Mutating a minibinder against Sphingomonas homogentisate 1,2-dioxygenase

Target sequence: MKFLIGATALLLAVPAAAQTAETPDCRVTTPAYPGPLATWPKPTVSDGKLIAVGQATKLVLVPQAKLTYAVKPQKDGLGAVLTVQVMEKGRYQIASSGRVWIDVVHAGGALASVEHGHGAACSGIAKIVQFDLEPGPYTIALSGGTSPDLTLLIAPAS

Starting binder sequence: SSRENRIDYAAVSEADFEQYLNPMIRYMRKRYGGEAREKIRRFLRSLIADVEISVREAEEEARSAGSREAARAARRLRAHLRILRRFLRRFSG

The two are predicted to dock like this:
């Protein structure tokens, strides 16, 4: 005696969990700092003009009148003029803890950014700007800051 | 040319220069694995070459203009060369 119950497999479409636009509770949300951003929560303190790729640095921004810009600043306010050495061709992200204008300067000209975005919720990253860079030295020119304290990180995008 | 983009090393204190080199080396060690040693040596040699140019320029300005500021810049740049050469020795052999 063999009977096959032909079970029609009813594919129940499980509704994709609707992602609600909730403000995360930063007391219980653990931000992720993906590989290239891993140093973000452990910045070095520096008042220097040099920044290292891959290391978050706490800067003190100063009145822009005290600075020499190779390219006219986009905004008035507090700023910094920094140098970074790029060792490999690639896409780089520049993360900042505050709202500042970020120019990357090479050969006296500002480079076009390729993408803008924000950091992950609760990360303390207010802005990320991406640039395609060749090996060599670059100037990072910051302008339009409203606070003297800023954390900055340049790292590979991937 | 890369001269137009040269870092103003005379504007950087010795402490800040070391705080730049250490994390840059740590980044390269983590990023490049087995190739890191050679890349770090190339990085340090490139900086030495740049700073040597800056020393010559600062010393020329000190002589030609009698500038005490340029003379102080030259002394700081020579201190940075000593730091760079010390770092490079860590990766010798």
């Amino acid at each position: 005696m063999k009977f096959l119950i032909g079970a029609t497999a009813l594919l129940l479409a499980v509704p994709a969990a609707a992602q609600t636009a909730e403000t995360p509770d930063c007391r219980v949300t653990t931000p992720a700092y993906p590989g290239p951003l891993a140093t973000w929560p452990k910045p070095t303190v520096s008042d220097g003009k040099l920044i290292a790729v891959g290391q978050a640095t706490k800067l003190v921004l100063v009145p822009q009148a005290k600075l020499t810009y190779a390219v006219k600043p986009q905004k008035d306010g507090l700023g910094a003029v920094l140098t970074v050495q790029v060792m490999e061709k690639g896409r780089y992200q520049i993360a900042s803890s505050g709202r500042v204008w970020i120019d990357v300067v090479h050969a006296g000209g500002a480079l076009a950014s390729v993408e803008h975005g924000h950091g992950a919720a609760c990360s303390g990253i207010a802005k990320i700007v991406q640039f395609d860079l060749e090996p060599g030295p670059y100037t990072i020119a910051l302008s339009g800051g409203t606070s003297p304290d800023l954390t900055l990180l340049i790292a590979p995008a991937s | 040319s890369s001269r137009e983009n040269r870092i103003d090393y005379a504007a950087v204190s010795e402490a800040d220069f070391e705080q730049y080199l250490n994390p840059m080396i740590r980044y390269m060690r983590k990023r490049y694995g087995g190739e890191a040693r050679e890349k770090i040596r190339r990085f340090l040699r490139s900086l030495i070459a740049d700073v040597e140019i800056s020393v010559r320029e600062a010393e020329e300005e000190a002589r030609s203009a009698g500038s005490r500021e340029a003379a102080r810049a030259a002394r700081r740049l020579r201190a940075h060369l000593r730091i760079l050469r010390r770092f490079l020795r860590r990766f010798s052999g």

The structures and binding effects described here are all computed predictions, and none is an experimental finding.

1. The first mutant changes the binder's aspartate 16 to threonine and tyrosine 32 to histidine. Asp16 hydrogen-bonds to the backbone of target Gly48 and lies near the like charge of target Asp47, while Tyr32 rests against target Glu88. The result is a large predicted loss of affinity against the starting design. The mutant cannot be placed reliably on the target, so neither mutation can be singled out.

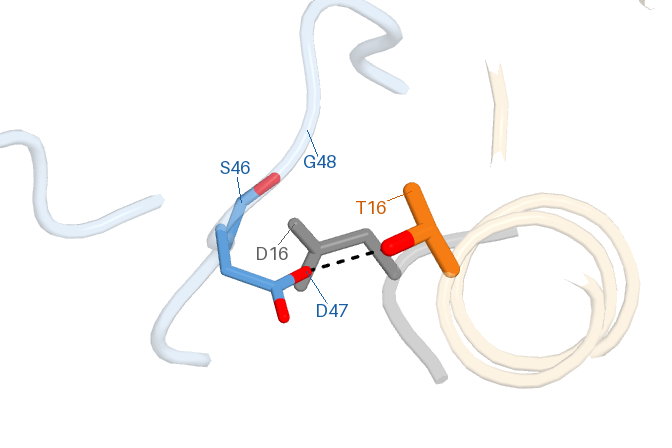
Aspartate 16 to threonine near target Ser46, Asp47 and Gly48, with the old side chain gray, the new one orange and target residues blue. These views use one predicted model apiece and draw its polar contacts as dashes; some don't hold up in repeat predictions, and the text doesn't count them.

2. Next come phenylalanine 17 to glutamate and tyrosine 20 to glutamate. Both rings touch target Leu50, and Tyr20 also covers target Ile51 and Ala52. This mutant is modelled as a severely compromised binder, with no dependable bound position. Putting carboxylates against a nonpolar patch probably costs too much in lost hydration.

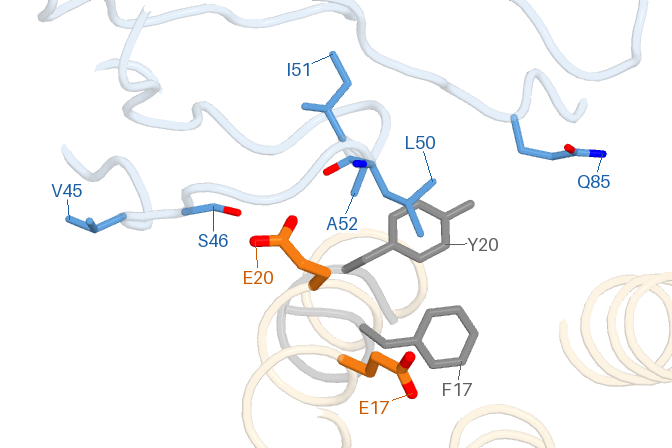
Tyrosine 20 to glutamate and phenylalanine 17 to glutamate, overlaid on the earlier pose near target Leu50, Ile51 and Ala52.

3. In the binder's N-terminal loop, asparagine 5 goes to glutamine and alanine 11 to proline. Asn5 grazes target His106, Ala107 and Pro137, and Ala11 grazes target Lys49. Predicted binding is much weaker, and the arrangement of the complex is uncertain. Such light contacts do not explain this, though proline may restrict the loop's shape.

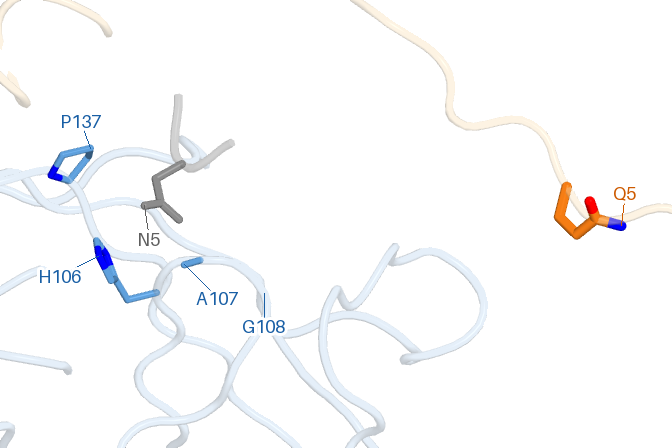
Asparagine 5 to glutamine, overlaid on the earlier pose near target His106, Ala107 and Pro137.

4. This mutant takes serine 1 to glycine and aspartate 16 to asparagine. Ser1 has no lasting target contact, and Asp16 sits by target Asp47 and Gly48. Predicted affinity roughly matches the starting design, which is kept. Gly1 stays free, while Asn16 hydrogen-bonds to target Ser46 and touches Gly48. Removing the charge repulsion seems insufficient here, perhaps because the old backbone hydrogen bond goes with it.

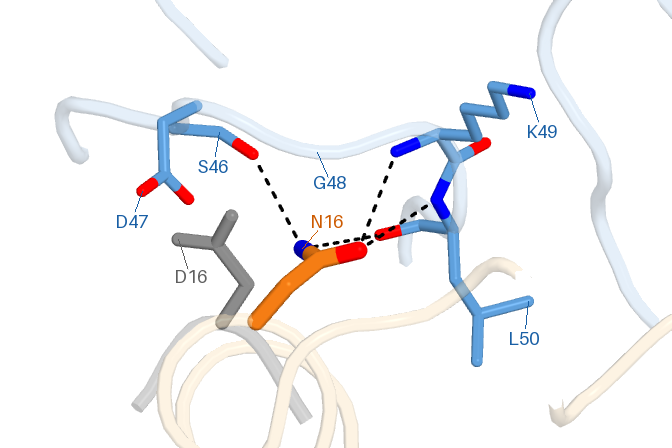
Aspartate 16 to asparagine beside target Ser46, Asp47 and Gly48.

5. Now proline 23 goes to asparagine and valine 55 to leucine. Pro23, in the first helix, touches target Ala52 and Gln55; the binder's Val55, in the second, makes no regular target contact. The mutant is predicted to bind much better and becomes the best design so far, carrying both mutations forward. Asn23 retains the Gln55 contact, and Leu55 stays off the target. Elsewhere, the binder's Ile7 reaches target Pro137, Gln19 reaches target Thr44 and Asp16 bonds to the target Asp47 backbone, although some contacts lapse. Replacing a helical proline may let the helix seat better, but leucine could also help the fold.

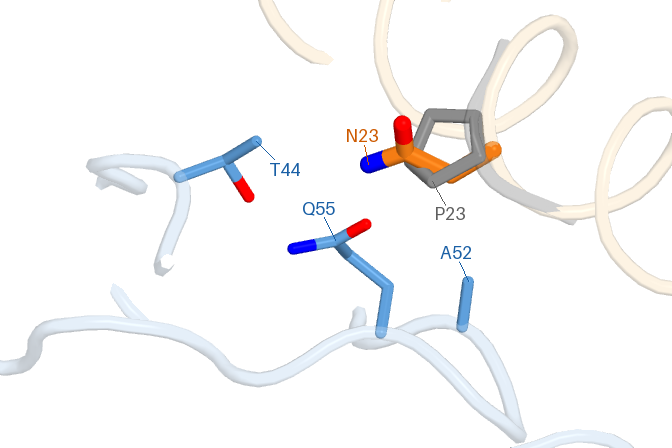
Proline 23 to asparagine near target Thr44, Ala52 and Gln55.

6. The next pair is alanine 11 to isoleucine and arginine 31 to aspartate. Ala11 brushes target Lys49, while Arg31 lies against target Pro156 and hydrogen-bonds to the Ser158 backbone. The prediction is a large affinity loss against the best design so far. Ile11 gains contact with Lys49, but Asp31 hardly reaches Pro156, and the binder's Tyr32 loses its bond to target Glu88. A short acid is probably a poor substitute for arginine's reach and hydrogen-bond donors.

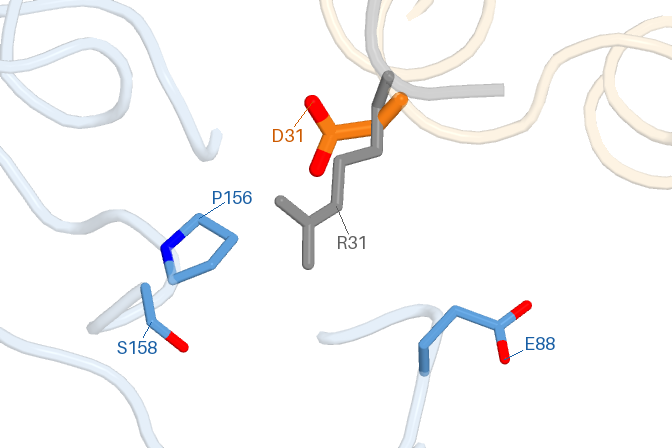
Arginine 31 to aspartate near target Glu88, Pro156 and Ser158.

7. Here isoleucine 7 goes to valine and arginine 26 to tryptophan. Ile7 nestles among target Leu50, Thr83 and Pro137, and Arg26 only skims target Gln55. The mutant behaves as a poorer binder in the prediction. Trp26 finds target Thr39, while Val7 keeps Leu50 and Thr83 but loses Pro137. Valine may be one carbon too short, though the tryptophan could share the cost.

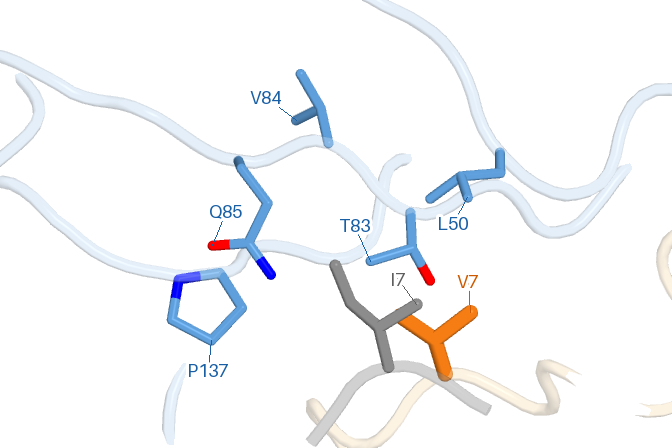
Isoleucine 7 to valine among target Leu50, Thr83 and Pro137.

8. This mutant combines lysine 30 to histidine with tyrosine 32 to methionine. Lys30 lightly touches target Gly35 and Ala38, and Tyr32 both contacts and hydrogen-bonds to target Glu88. Predicted binding is about the same, and neither mutation is kept. His30 has no persistent target partner, and Met32 lies against Glu88 without the bond. That bond appears dispensable here, possibly offset by new contacts such as the binder's Met28 with target Met87.

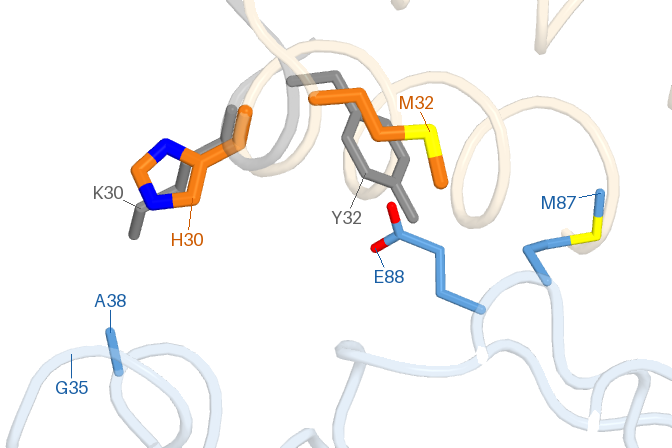
Tyrosine 32 to methionine and lysine 30 to histidine, with target Gly35, Ala38, Met87 and Glu88.

9. Next are asparagine 5 to aspartate and tyrosine 27 to aspartate. Asn5 hydrogen-bonds to the backbone of target Ala107, and Tyr27 spans target Val53, Gly54 and Pro156. Computed affinity falls relative to the best design so far. Asp5 preserves the bond, but Asp27 makes only glancing contact with Val53 and Gly54, and the binder's Arg31 loses its bond to target Ser158. A charge facing this nonpolar surface is the likelier problem.

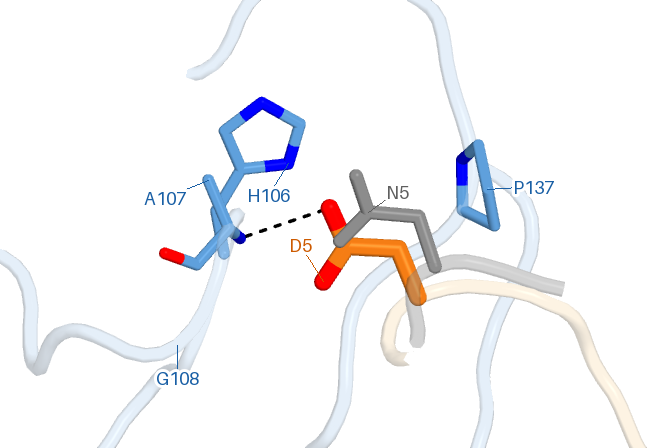
Asparagine 5 to aspartate beside target His106, Ala107 and Pro137.

10. Now tyrosine 20 goes to lysine and lysine 30 to tryptophan. Tyr20 covers target Leu50, Ile51 and Ala52, while Lys30 skims target Gly35 and Ala38. The mutant is predicted to bind far worse, and no trustworthy complex emerges. Together with the earlier glutamate, this suggests that position 20 resists either charge, although both mutants carry a second change.

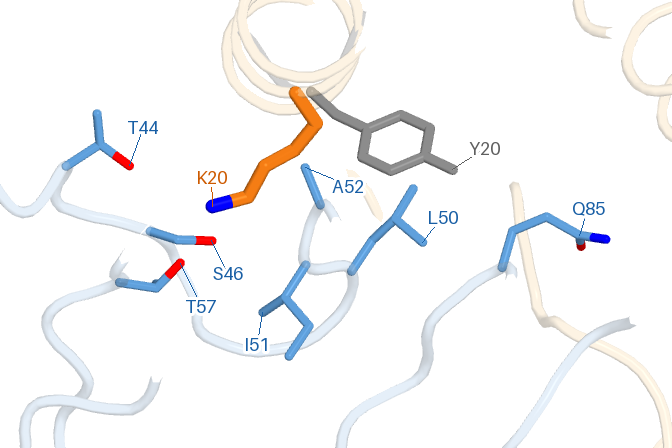
Tyrosine 20 to lysine, overlaid on the earlier pose near target Leu50, Ile51 and Ala52.

11. The binder's loop receives asparagine 5 to phenylalanine and alanine 11 to tyrosine. Asn5 bonds to the target Ala107 backbone, and Ala11 sits at the fringe of target Lys49. Predicted affinity is at parity, so the best design so far stands. Tyr11 finds no stable partner, while Phe5 settles against target Thr83, Gln85, Pro137 and Tyr138. The binder's Ile7 loses Pro137, so the ring may simply trade one set of contacts for another.

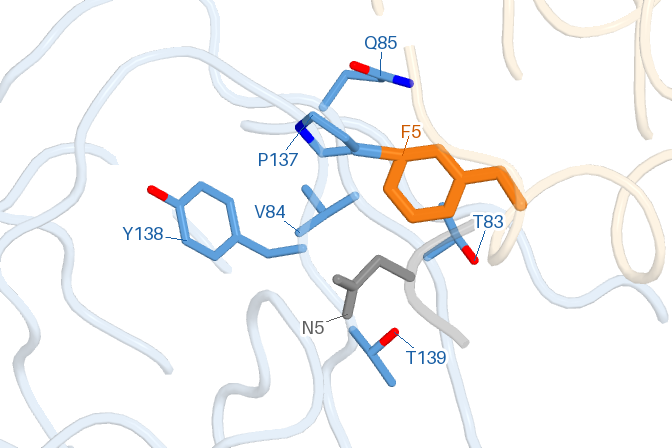
Asparagine 5 to phenylalanine, with the old binder overlaid on the new pose near target Thr83, Gln85, Pro137 and Tyr138.

12. This mutant changes aspartate 16 to tyrosine and tyrosine 27 to valine. Asp16 bonds to the backbone of target Asp47 despite their like charges, and Tyr27 lies across target Val53, Gly54 and Pro156. It is modelled as an improved binder and becomes the best design so far, with both mutations kept. Tyr16 rests on target Ser46, Asp47 and Leu50 and bonds to the Leu50 backbone. Val27 touches just Gly54, and the binder's Ile7 extends to target Val84 and Gln85. Since the asparagine and threonine mutants brought no gain, any benefit at 16 probably involves the ring as well as charge removal.

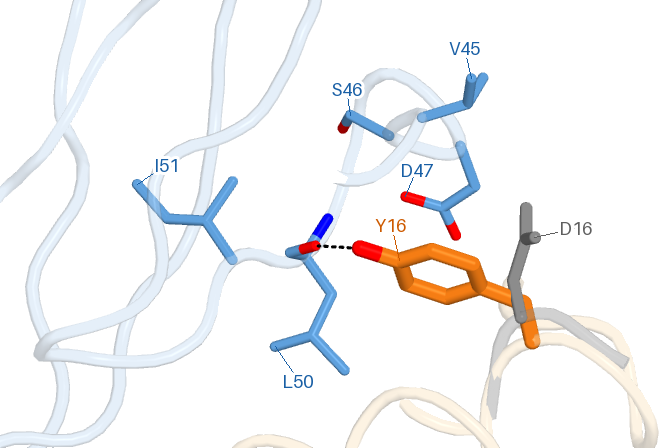
Aspartate 16 to tyrosine beside target Ser46, Asp47 and Leu50.

13. Here isoleucine 7 to valine is paired with leucine 47 to arginine. Ile7 now touches target Leu50, Thr83, Val84, Gln85 and Pro137, while the binder's Leu47 grazes Gln85. Predicted binding is weaker. Arg47 gains a hydrogen bond to Gln85, but Val7 holds only Leu50 and Thr83. Reduced packing at position 7 is again a plausible cause.

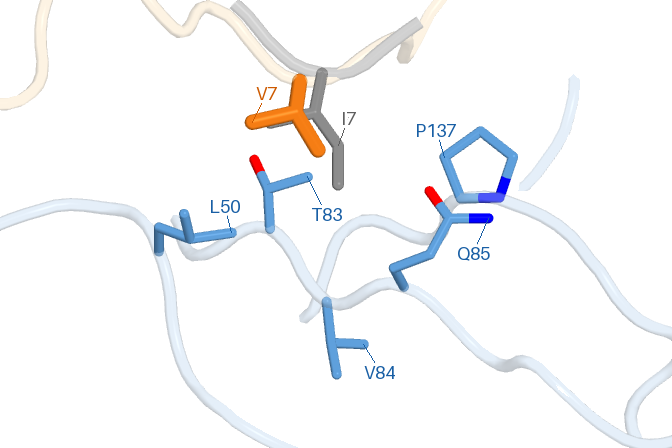
Isoleucine 7 to valine among target Leu50, Thr83, Val84, Gln85 and Pro137.

14. In the first helix, tyrosine 20 goes to threonine and methionine 24 to glutamine. Tyr20 covers target Leu50, Ile51 and Ala52, and Met24 touches Ala52. Predicted affinity rises, and this mutant becomes the best design so far, with both mutations retained. Thr20 keeps those contacts and bonds to the target Leu50 backbone, which the binder's Tyr16 releases. Gln24 stays on Ala52 and bonds to the target Val53 backbone. Neutral polar side chains seem to suit this stretch because they can pack and satisfy exposed backbone groups without burying a charge.

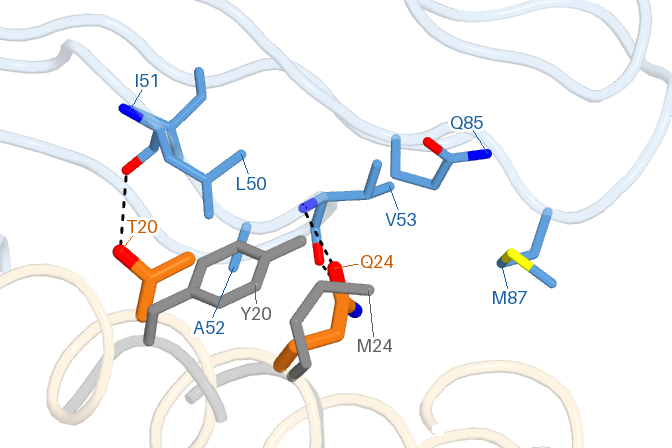
Tyrosine 20 to threonine and methionine 24 to glutamine along target Leu50, Ile51, Ala52 and Val53.

15. Next come alanine 11 to glycine and arginine 26 to tyrosine. Ala11 has only marginal contact with target Lys49, as does Arg26 with target Gln55. The mutant is predicted to bind much worse, without a well-defined position on the target. The contacts do not account for this, though glycine might loosen the loop.

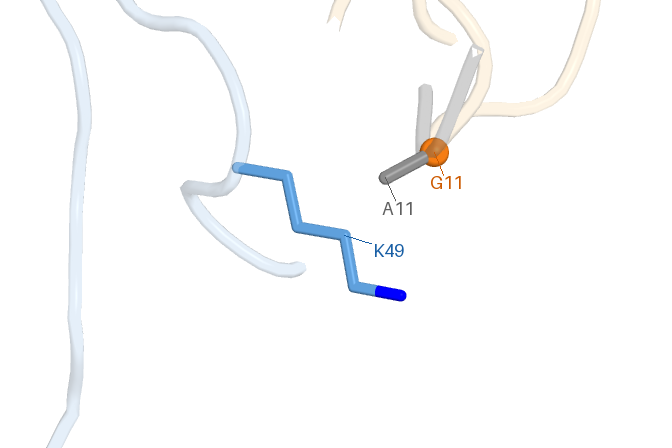
Alanine 11 to glycine, overlaid on the earlier pose near target Lys49.

16. This mutant takes arginine 26 to leucine and tyrosine 32 to leucine. Arg26 skims target Gln55, and Tyr32 lies against and bonds to target Glu88. A large loss of affinity is predicted, and the binding mode is unresolved. Methionine was tolerated at 32, so the missing hydroxyl is an incomplete explanation. Every mutant replacing Arg26 has lost ground, which hints at a role its light contact does not reveal.

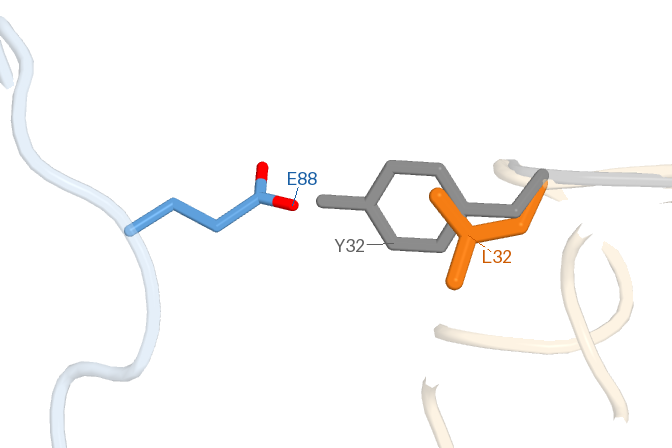
Tyrosine 32 to leucine, overlaid on the earlier pose beside target Glu88.

17. Now isoleucine 7 to valine is combined with glutamine 24 to isoleucine. Ile7 sits between target Leu50, the Thr83 to Gln85 strand and Pro137, while Gln24 touches target Ala52 and bonds to the Val53 backbone. In the model this is a badly compromised binder that cannot be docked with any certainty. An isoleucine side chain cannot make that bond, which may compound the loss seen in the other Val7 mutants.

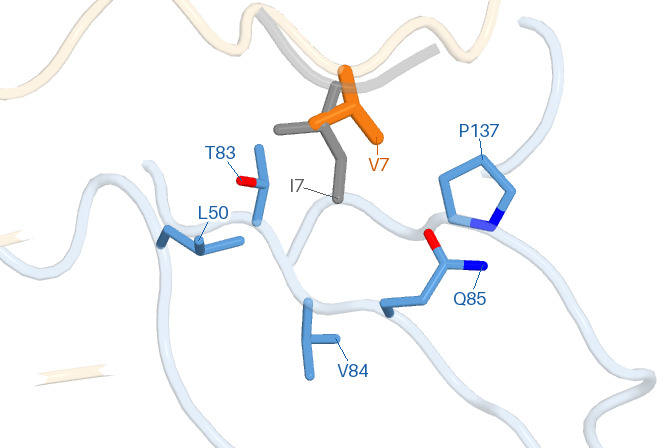
Isoleucine 7 to valine, overlaid on the earlier pose among target Leu50, Thr83, Gln85 and Pro137.

18. This mutant changes arginine 6 to lysine and arginine 42 to leucine. Arg6 brushes target Pro137, and Arg42, in the second helix, forms a salt bridge with target Glu88. Predicted binding is essentially unchanged, and neither mutation is kept. Lys6 still brushes Pro137, and Leu42 just reaches target Met87. The salt bridge appears expendable, perhaps because the binder's Lys39 also pairs with Glu88.

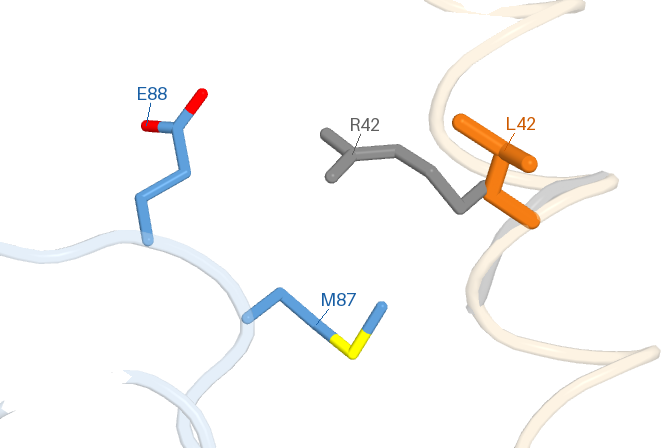
Arginine 42 to leucine near target Met87 and Glu88.

The best design overall is mutant 14, which has a confidently modelled interface and is predicted to bind far better than the start. It carries Tyr16, Thr20, Asn23, Gln24, Val27 and Leu55.

Final binder sequence: SSRENRIDYAAVSEAYFEQTLNNQIRVMRKRYGGEAREKIRRFLRSLIADVEISLREAEEEARSAGSREAARAARRLRAHLRILRRFLRRFSG

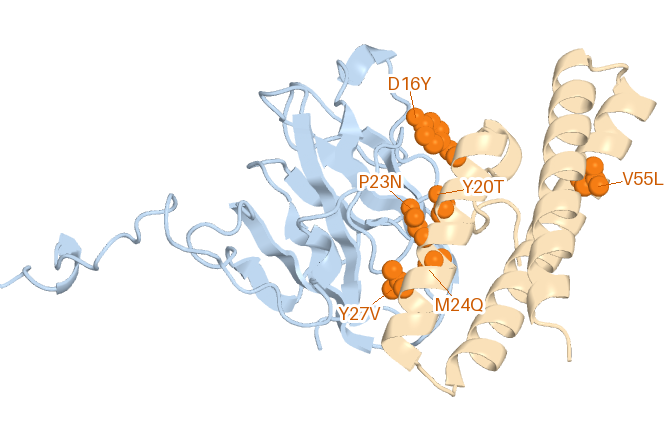
The final complex, with the target pale blue, the binder pale orange and side chains that differ from the start as orange spheres.

The predictions favor a binder that covers target Leu50 with hydrophobic side chains, here Ile7, Tyr9, Val12 and Phe17, with isoleucine at 7 also reaching the target's Thr83 to Gln85 strand and Pro137. Along the first helix they favor tyrosine at 16 against target Ser46 and Asp47, and a small nonpolar residue at 27 over target Gly54. Between these, neutral polar residues at 20, 23 and 24 hydrogen-bond to the target's Leu50 backbone, Thr44 and Val53 backbone, respectively. Farther along, the binder's Arg31 holds target Pro156 and Ser158, Phe43 lies on target Gln85 and Met87, and Tyr32, Lys39 and Arg42 meet target Glu88, where an individual bond seems expendable.

The predictions disfavor charge at binder position 20, acids at 17, 27 or 31, valine at 7, isoleucine at 24, proline or glycine at 11, and replacing Arg26 with a hydrophobic residue. Because every mutant carries a pair of changes, each of these preferences remains an inference.